# Fitting a nanobody to the helical face of a bacterial toxin

A lone tryptophan, the only residue of this site on a strand, sits beside a helical surface of tyrosines, aliphatic side chains and acids. The target is a RelE/ParE family toxin from a Flavobacterium type II toxin-antitoxin system, and the binder is a nanobody. All structures and binding outcomes here were computed, and none was measured.

Target sequence: MEVIWTEKAEKTYSKNYEYLVENWSLTIAEKFDEEVLKTIDIISKNPHLGLYNRDFDFSSILVVKQITLFYTVVGGKILLLLFHDNRQKEVKDLF

Starting nanobody: QVQLQESGGGLVQAGGSLRLSCAASGSTFSILLMGWYRQAPGKEREFVAAIGSRGGAAYADSVKGRFTISRDNAKNTVYLQMNSLKPEDTAVYYCAVKQPLRPRFDYWGQGTQVTVSS

Folding the sequences together gives this model.
Amino acid sequence: MEVIWTEKAEKTYSKNYEYLVENWSLTIAEKFDEEVLKTIDIISKNPHLGLYNRDFDFSSILVVKQITLFYTVVGGKILLLLFHDNRQKEVKDLF
Amino acid sequence: QVQLQESGGGLVQAGGSLRLSCAASGSTFSILLMGWYRQAPGKEREFVAAIGSRGGAAYADSVKGRFTISRDNAKNTVYLQMNSLKPEDTAVYYCAVKQPLRPRFDYWGQGTQVTVSS
């Protein structure tokens, strides 16, 4: 299934990656990239594996302990919505 | 194909300063990180510093407080301000860039020699 990146997904991915570089290490940031690639591959093959939220019509899946990917399926394609830092405010406050 | 053009290396006395620069050209992709590695004779290449397009930077412990990395996104150019230089900073300094979602730095410059005399 085709995967489309929204602008918000791109910005939040970069923000989280650079946060890891600045506050942790380059090694940890590279592990985050590996987990992002694995997660995208998983949902591209099985888009229903994420936790579906009926109220907001999106799905979520954990990338790493600290970061959750939100996505939706539209027109037979996967739309990446954002990479959320789980230590921040709740997702409902972002929509 | 990305081309990396380094400049600013040279010979300097201990305690002195140098500013390295590296311009990336020919890129057909977004550059996530730009950074510097160095290699002294007979040693493995080691990380020095890296910076993201949003300004998030990391440094090797051996250079923290003495080196400052910066980046001009409009020019795809990274800079390394090296202050309080020591003889152990003597090495070939390599510019490197990383694409989003690639496992490591993909492209490397030819290197520029930095020599710090005591």
């Amino acid at each position: 299934m085709e995967v489309i990146w929204t602008e918000k997904a791109e910005k939040t991915y970069s923000k989280n990656y650079e946060y890891l570089v600045e506050n942790w290490s380059l090694t940890i940031a590279e592990k985050f990239d590996e987990e992002v690639l694995k997660t995208i591959d998983i949902i591209s093959k099985n888009p229903h594996l994420g936790l579906y939220n009926r109220d907001f019509d999106f799905s979520s899946i954990l990338v790493v302990k600290q970061i959750t990917l939100f996505y939706t399926v539209v027109g037979g394609k996967i739309l990446l919505l954002l990479f959320h830092d789980n230590r921040q405010k709740e997702v409902k406050d972002l929509f | 194909q990305v081309q990396l053009q380094e400049s600013g290396g040279g010979l300097v006395q201990a305690g002195g300063s140098l500013r390295l620069s590296c311009a990336a050209s020919g890129s057909t992709f977004s550059i996530l990180l730009m950074g510097w590695y160095r290699q002294a004779p007979g040693k493995e290449r080691e990380f020095v510093a890296a910076i993201g397009s949003r300004g998030g930077a990391a440094y090797a412990d051996s250079v923290k407080g003495r080196f400052t990395i910066s980046r001009d996104n409009a020019k795809n150019t990274v800079y390394l301000q090296m202050n309080s230089l020591k003889p152990e900073d003597t090495a070939v300094y390599y510019c490197a860039v990383k694409q989003p979602l690639r496992p490591r730095f993909d492209y490397w410059g030819q290197g520029t020699q930095v020599t710090v005399s005591s």

Residues are numbered sequentially along each chain, with no antibody scheme. Each round mutated the best design so far and was compared with it.

## CDR1 and CDR2 along the helix

Round 1 put glutamate in place of the binder's Ser53, a CDR2 residue hydrogen-bonded to target Glu18. The mutation was predicted to improve binding and was kept. Glu53 retained a backbone hydrogen bond, while neighbouring Arg54 gained bonds to target Ser14 and the Lys11 backbone. These may have outweighed the repulsion between the glutamates.

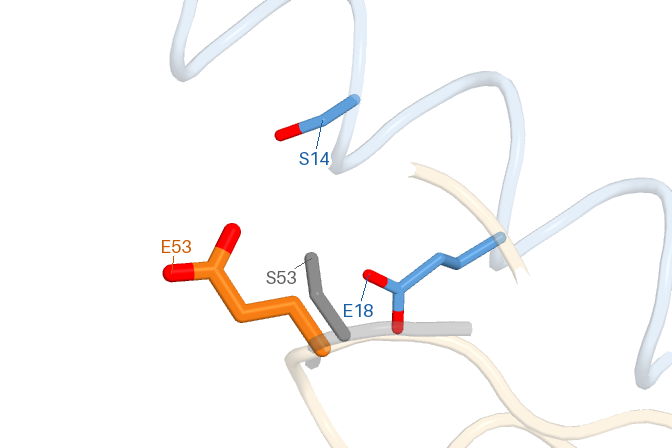
Glutamate (orange) in place of Ser53 (gray), with target Ser14 and Glu18 (blue). Only one of the repeated predictions is pictured each time, with dashes for its possible hydrogen bonds; the discussion ignores those that don't recur across predictions.

Round 2 tried glycine in place of CDR2's Ala58, which rested against target Val21. This probably left binding just as tight, and alanine stayed. The Val21 contact faded, perhaps offset by the binder's Phe105 reaching target Leu26.

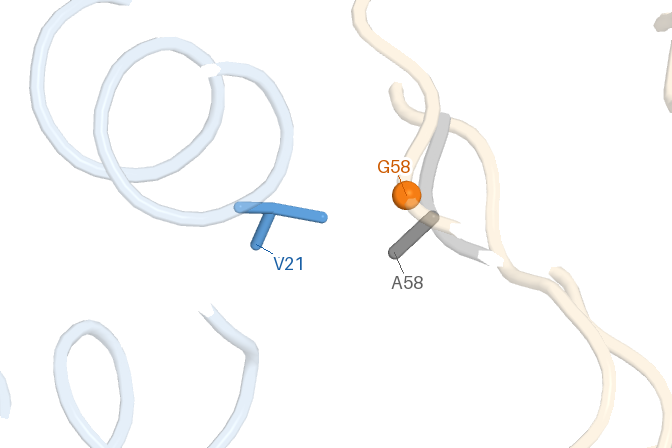
Glycine in place of Ala58, with target Val21.

Round 3 put glutamine in place of CDR1's Leu32, which touched target Tyr13, Ser14 and Tyr17. Predicted binding did not change, so leucine remained. Gln32 hydrogen-bonded to Tyr13 and still met Tyr17, but losses elsewhere may have cancelled the benefit: Arg54's new bonds and a salt bridge from binder Lys98 to target Glu30.

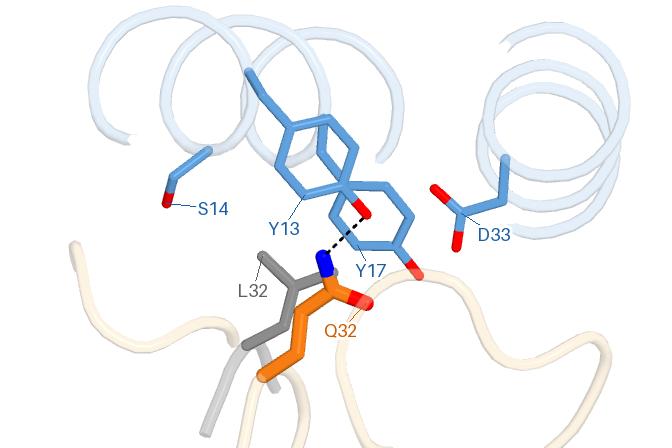
Glutamine in place of Leu32, with target Tyr13, Ser14, Tyr17 and Asp33.

Round 4 introduced aspartate in place of the binder's Gly52, which grazed target Glu18. The variant was expected to grip far more loosely and could not be reliably positioned. An acid there plausibly crowded the loop and repelled Glu18.

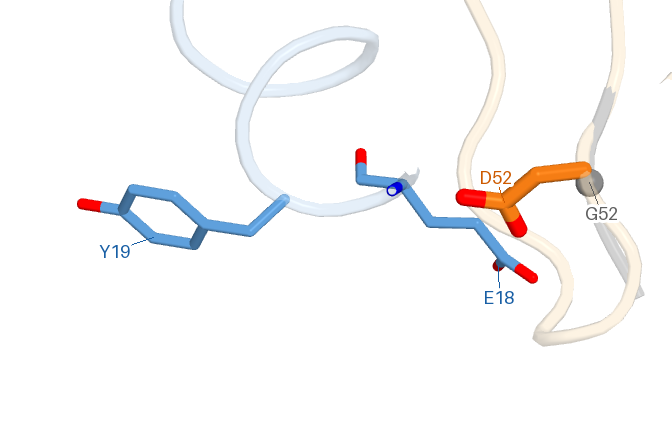
Aspartate in place of Gly52, laid onto the earlier pose, with target Glu18 and Tyr19.

Round 5 tested proline in place of Ala58, the binder's contact with target Val21. Modelled binding was worse. Proline kept that contact, but Arg54 lost its bond to target Ser14, possibly because the rigid ring shifted the loop.

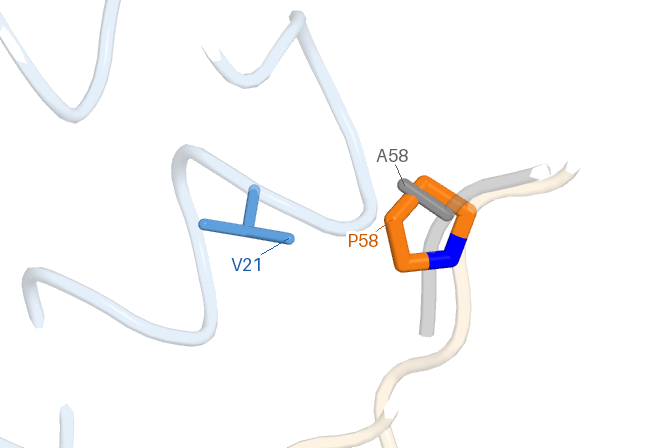
Proline in place of Ala58, with target Val21.

Round 6 put glycine in place of CDR1's Leu33, which lay against target Tyr17 and Val21. Binding was predicted to be far looser, with no dependable structure. Removing the side chain presumably left a hydrophobic gap.

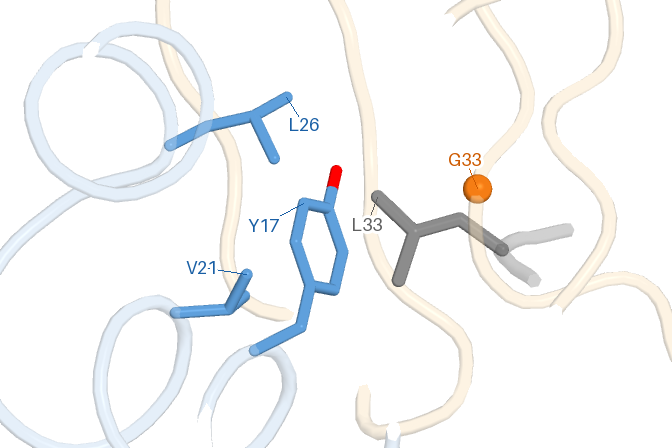
Glycine in place of Leu33, with target Tyr17, Val21 and Leu26.

Round 7 tried asparagine in place of the binder's Leu32, beside target Tyr13, Ser14 and Tyr17. This sharply reduced predicted binding and left the pose uncertain. Asparagine may have given up leucine's hydrophobic contact without gaining glutamine's reach.

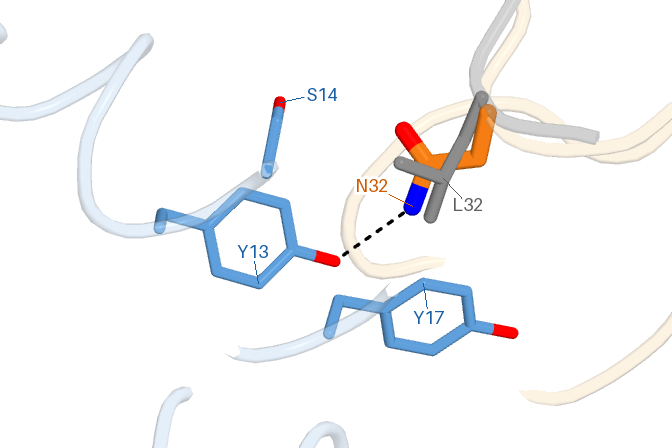
Asparagine in place of Leu32, with target Tyr13, Ser14 and Tyr17.

Round 8 combined phenylalanine in place of Leu33, histidine in place of Gly55 and tyrosine in place of Ala58. The originals touched target Tyr17 and Val21, Glu18 (faintly), and Val21, respectively. The expected grip was far looser, and no trustworthy complex emerged. Crowding seemed likely, though no single mutation could be blamed.

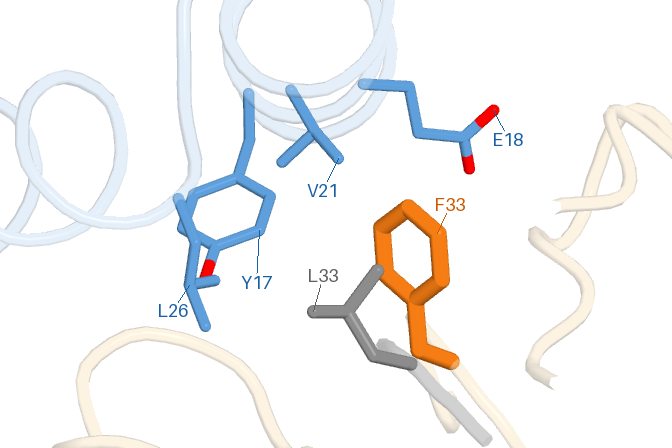
Phenylalanine in place of Leu33, with target Tyr17, Glu18, Val21 and Leu26.

## CDR3 and the neighbouring loops

Round 9 put isoleucine in place of Gly52, serine in place of Gly56 and isoleucine in place of Leu101. Gly52 skimmed target Glu18, and Gly56 bonded to it through the backbone. CDR3's Leu101 nestled among target Trp5, Tyr13, Val36 and Leu37, with backbone bonds to Tyr13 and Asp33. Predicted binding was far worse, and the pose unresolved. Either loop might have been disturbed.

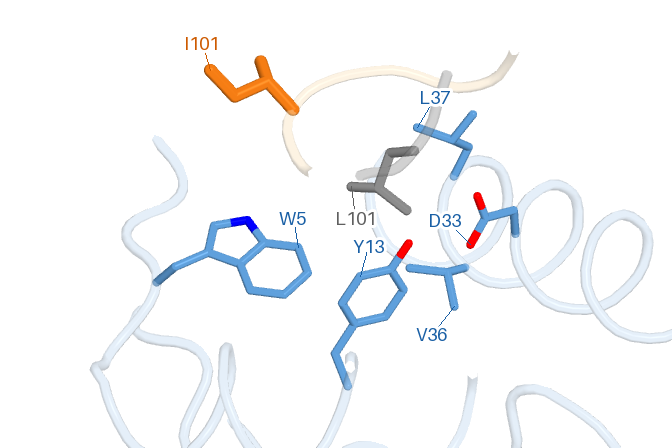
Isoleucine in place of Leu101, laid onto the earlier pose, with target Trp5, Tyr13, Asp33, Val36 and Leu37.

Round 10 tested valine in place of the binder's Leu32, which met target Tyr13, Ser14 and Tyr17. This probably left binding much weaker, and no reliable pose was found. Like asparagine, valine may have reached the tyrosines poorly, so hydrophobicity alone seemed insufficient.

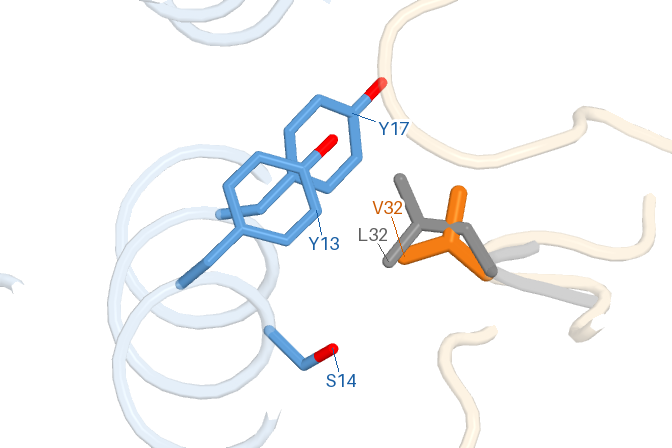
Valine in place of Leu32, with target Tyr13, Ser14 and Tyr17.

Round 11 put valine in place of CDR3's Pro103, which hardly reached target Glu30. The mutation boosted predicted binding and was carried forward. Val103 lay against target Asp33 and Glu34 and made a backbone hydrogen bond to Asp33, plausibly using the amide hydrogen that proline lacks. Binder Leu101 gave up its own bond to Asp33, and Lys98 its bridge to Glu30.

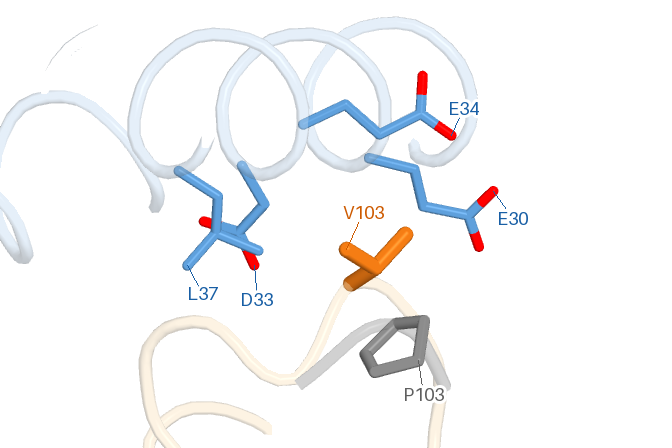
Valine in place of Pro103, with target Glu30, Asp33, Glu34 and Leu37.

Round 12 tried tyrosine in place of the binder's Arg54, which lay along target Ser14, Lys15 and Glu18 and hydrogen-bonded to Lys11, Ser14 and Glu18. The computed grip was about the same, so arginine stayed. Tyrosine covered the same stretch and kept the backbone bond to Glu18, apparently trading the other bonds for surface contact.

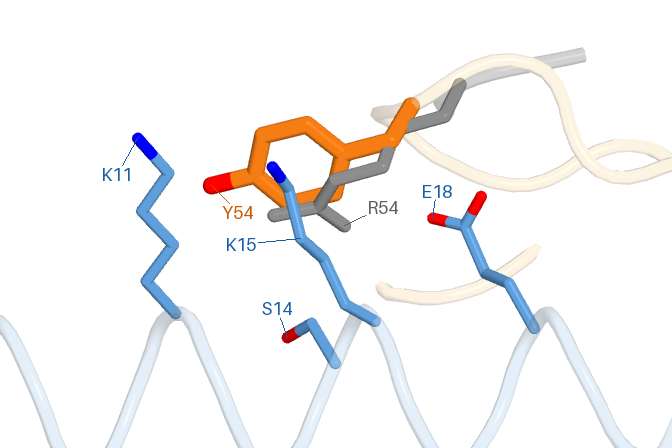
Tyrosine in place of Arg54, with target Lys11, Ser14, Lys15 and Glu18.

Round 13 introduced tyrosine in place of Leu101, the binder's contact with target Trp5, Tyr13, Val36 and Leu37. Binding was expected to be far worse, and the complex could not be modelled with confidence. The ring was probably too large for this hydrophobic pocket.

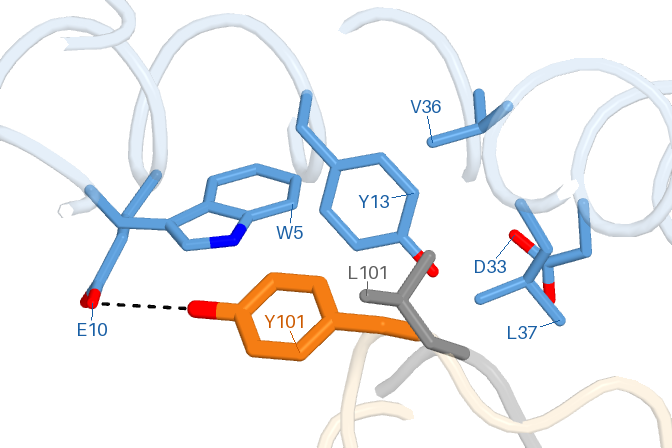
Tyrosine in place of Leu101, with target Trp5, Glu10, Tyr13, Asp33, Val36 and Leu37.

Round 14 combined leucine in place of Ala57, isoleucine in place of Leu101 and leucine in place of Arg104. Ala57 brushed target Glu22, Leu101 filled the pocket, and Arg104 formed a salt bridge with target Glu34. Predicted binding became much weaker. Leu57 made only glancing contacts, and Ile101 still occupied the pocket but lacked the backbone bond to target Tyr13. The salt bridge and Val103's bond to target Asp33 also vanished. Any of these losses could have contributed.

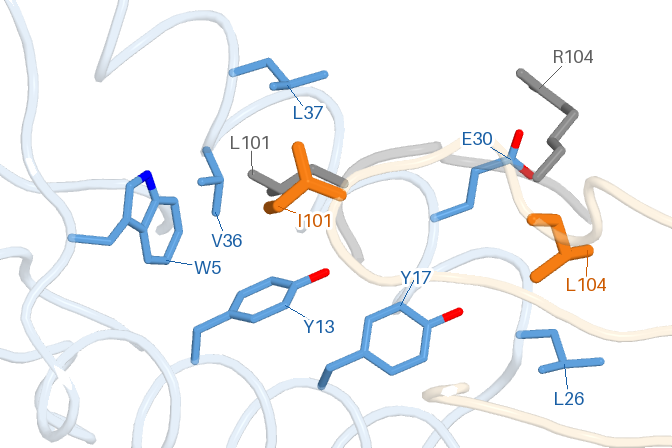
Isoleucine in place of Leu101 and leucine in place of Arg104, with target Trp5, Tyr13, Tyr17, Leu26, Glu30, Val36 and Leu37.

## The tyrosines and their acidic surroundings

Round 15 again put glutamine in place of the binder's Leu32, next to target Tyr13, Ser14 and Tyr17, now with Val103 present. It improved predicted binding and was kept. Gln32 touched both tyrosines and hydrogen-bonded to Tyr13. Unlike in round 3, Arg54 held its bond to target Ser14, which may help explain why the same mutation fared differently.

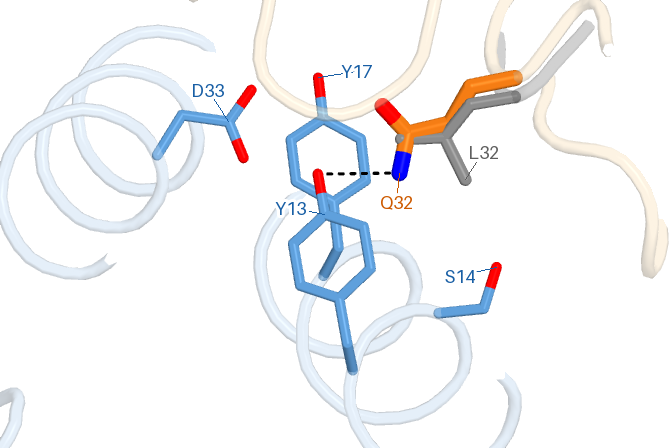
Glutamine in place of Leu32, with target Tyr13, Ser14, Tyr17 and Asp33.

Round 16 tested asparagine in place of the binder's Gly56, whose backbone bonded to target Glu18. The modelled grip loosened. Asn56 kept that bond and added one to target Glu22, but neighbouring Gly55 lost its backbone bond to Glu18. The loop's shape perhaps depended on glycine's flexibility.

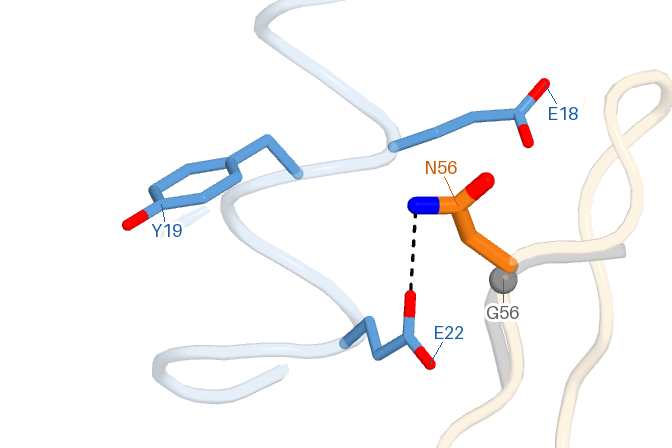
Asparagine in place of Gly56, with target Glu18, Tyr19 and Glu22.

Round 17 combined asparagine in place of Ser30, lysine in place of Arg104 and asparagine in place of Asp106. Of these binder residues, only Arg104 steadily touched the target, bridging to Glu34. Binding was predicted to be better, and all three mutations were kept. Lys104 bridged to target Glu30 instead, while neither asparagine made lasting contact. The new pairing, or less negative charge facing an acidic surface, may have helped, but the effects were not separated.

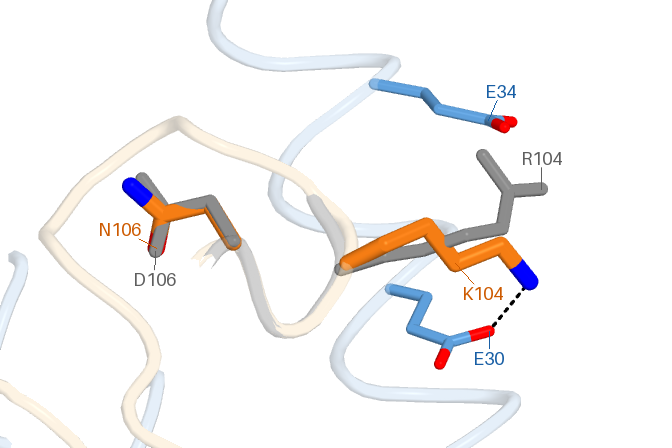
Lysine in place of Arg104 and asparagine in place of Asp106, with target Glu30 and Glu34.

Round 18 put asparagine in place of CDR3's Pro100, which leaned on target Tyr13. This probably left binding far weaker. Asn100 still touched Tyr13, but Val103 lost its bond to target Asp33, and Glu53 and Arg54 lost theirs to target Ser14. Proline may have been holding the loop in shape.

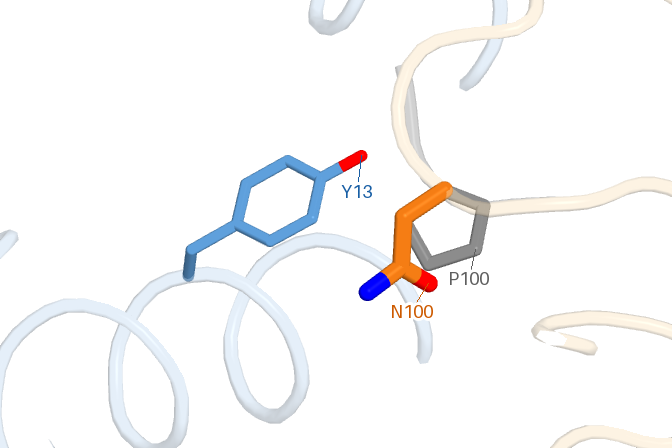
Asparagine in place of Pro100, with target Tyr13.

Round 19 combined isoleucine in place of Leu33, threonine in place of Gly52 and histidine in place of Gly56. Leu33 touched target Tyr17 and Val21, Gly52 grazed target Glu18, and Gly56 bonded to it. Predicted binding fell steeply. Thr52 and His56 both hydrogen-bonded to Glu18, but Ile33 lost Tyr17, Glu53's backbone released Glu18, and the bonds to target Ser14 disappeared. Together, the mutations seemed to displace the loops.

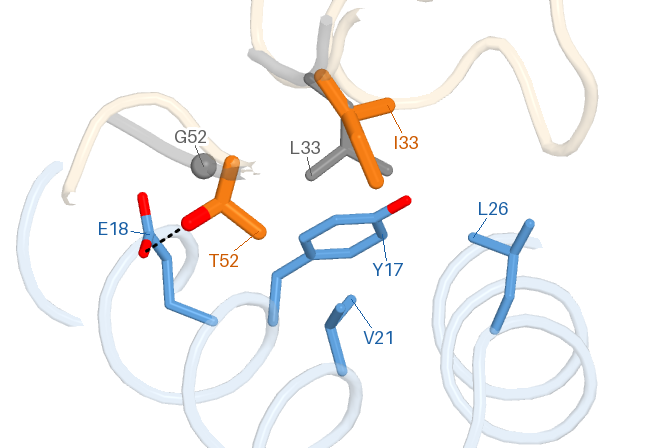
Isoleucine in place of Leu33 and threonine in place of Gly52, with target Tyr17, Glu18, Val21 and Leu26.

## The whole interface

The best design came from round 17 and carried Asn30, Gln32, Glu53, Val103, Lys104 and Asn106. It was predicted to bind far better than the starting nanobody, with a confidently modelled interface.

Final nanobody: QVQLQESGGGLVQAGGSLRLSCAASGSTFNIQLMGWYRQAPGKEREFVAAIGERGGAAYADSVKGRFTISRDNAKNTVYLQMNSLKPEDTAVYYCAVKQPLRVKFNYWGQGTQVTVSS

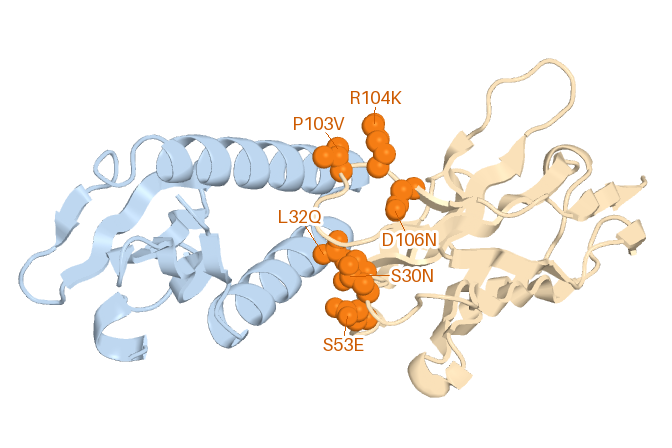
The final complex, with the target pale blue, the binder pale orange and side chains that differ from the start as orange spheres.

The predictions favored leucine at binder position 101, in the pocket formed by target Trp5, Tyr13, Val36 and Leu37, with proline beside it at 100. They also favored leucine at 33, against target Tyr17 and Val21, and glutamine at 32, long enough to hydrogen-bond to target Tyr13. Binder Phe47 and Phe105 covered target Leu26.

Around that core, target Glu18 was best served by CDR2 backbone bonds, with glycines at 52, 55 and 56 and glutamate at 53. Position 54 accepted arginine or tyrosine, and 58 alanine or glycine. The preferred CDR3 met the target's acids with Val103's backbone and Lys98 at Asp33, and Lys104 at Glu30.

The predictions argued against asparagine or valine at 32, glycine at 33, proline at 58, asparagine at 100, tyrosine at 101, and added side chains at 52 or 56, where new hydrogen bonds came at the expense of existing ones.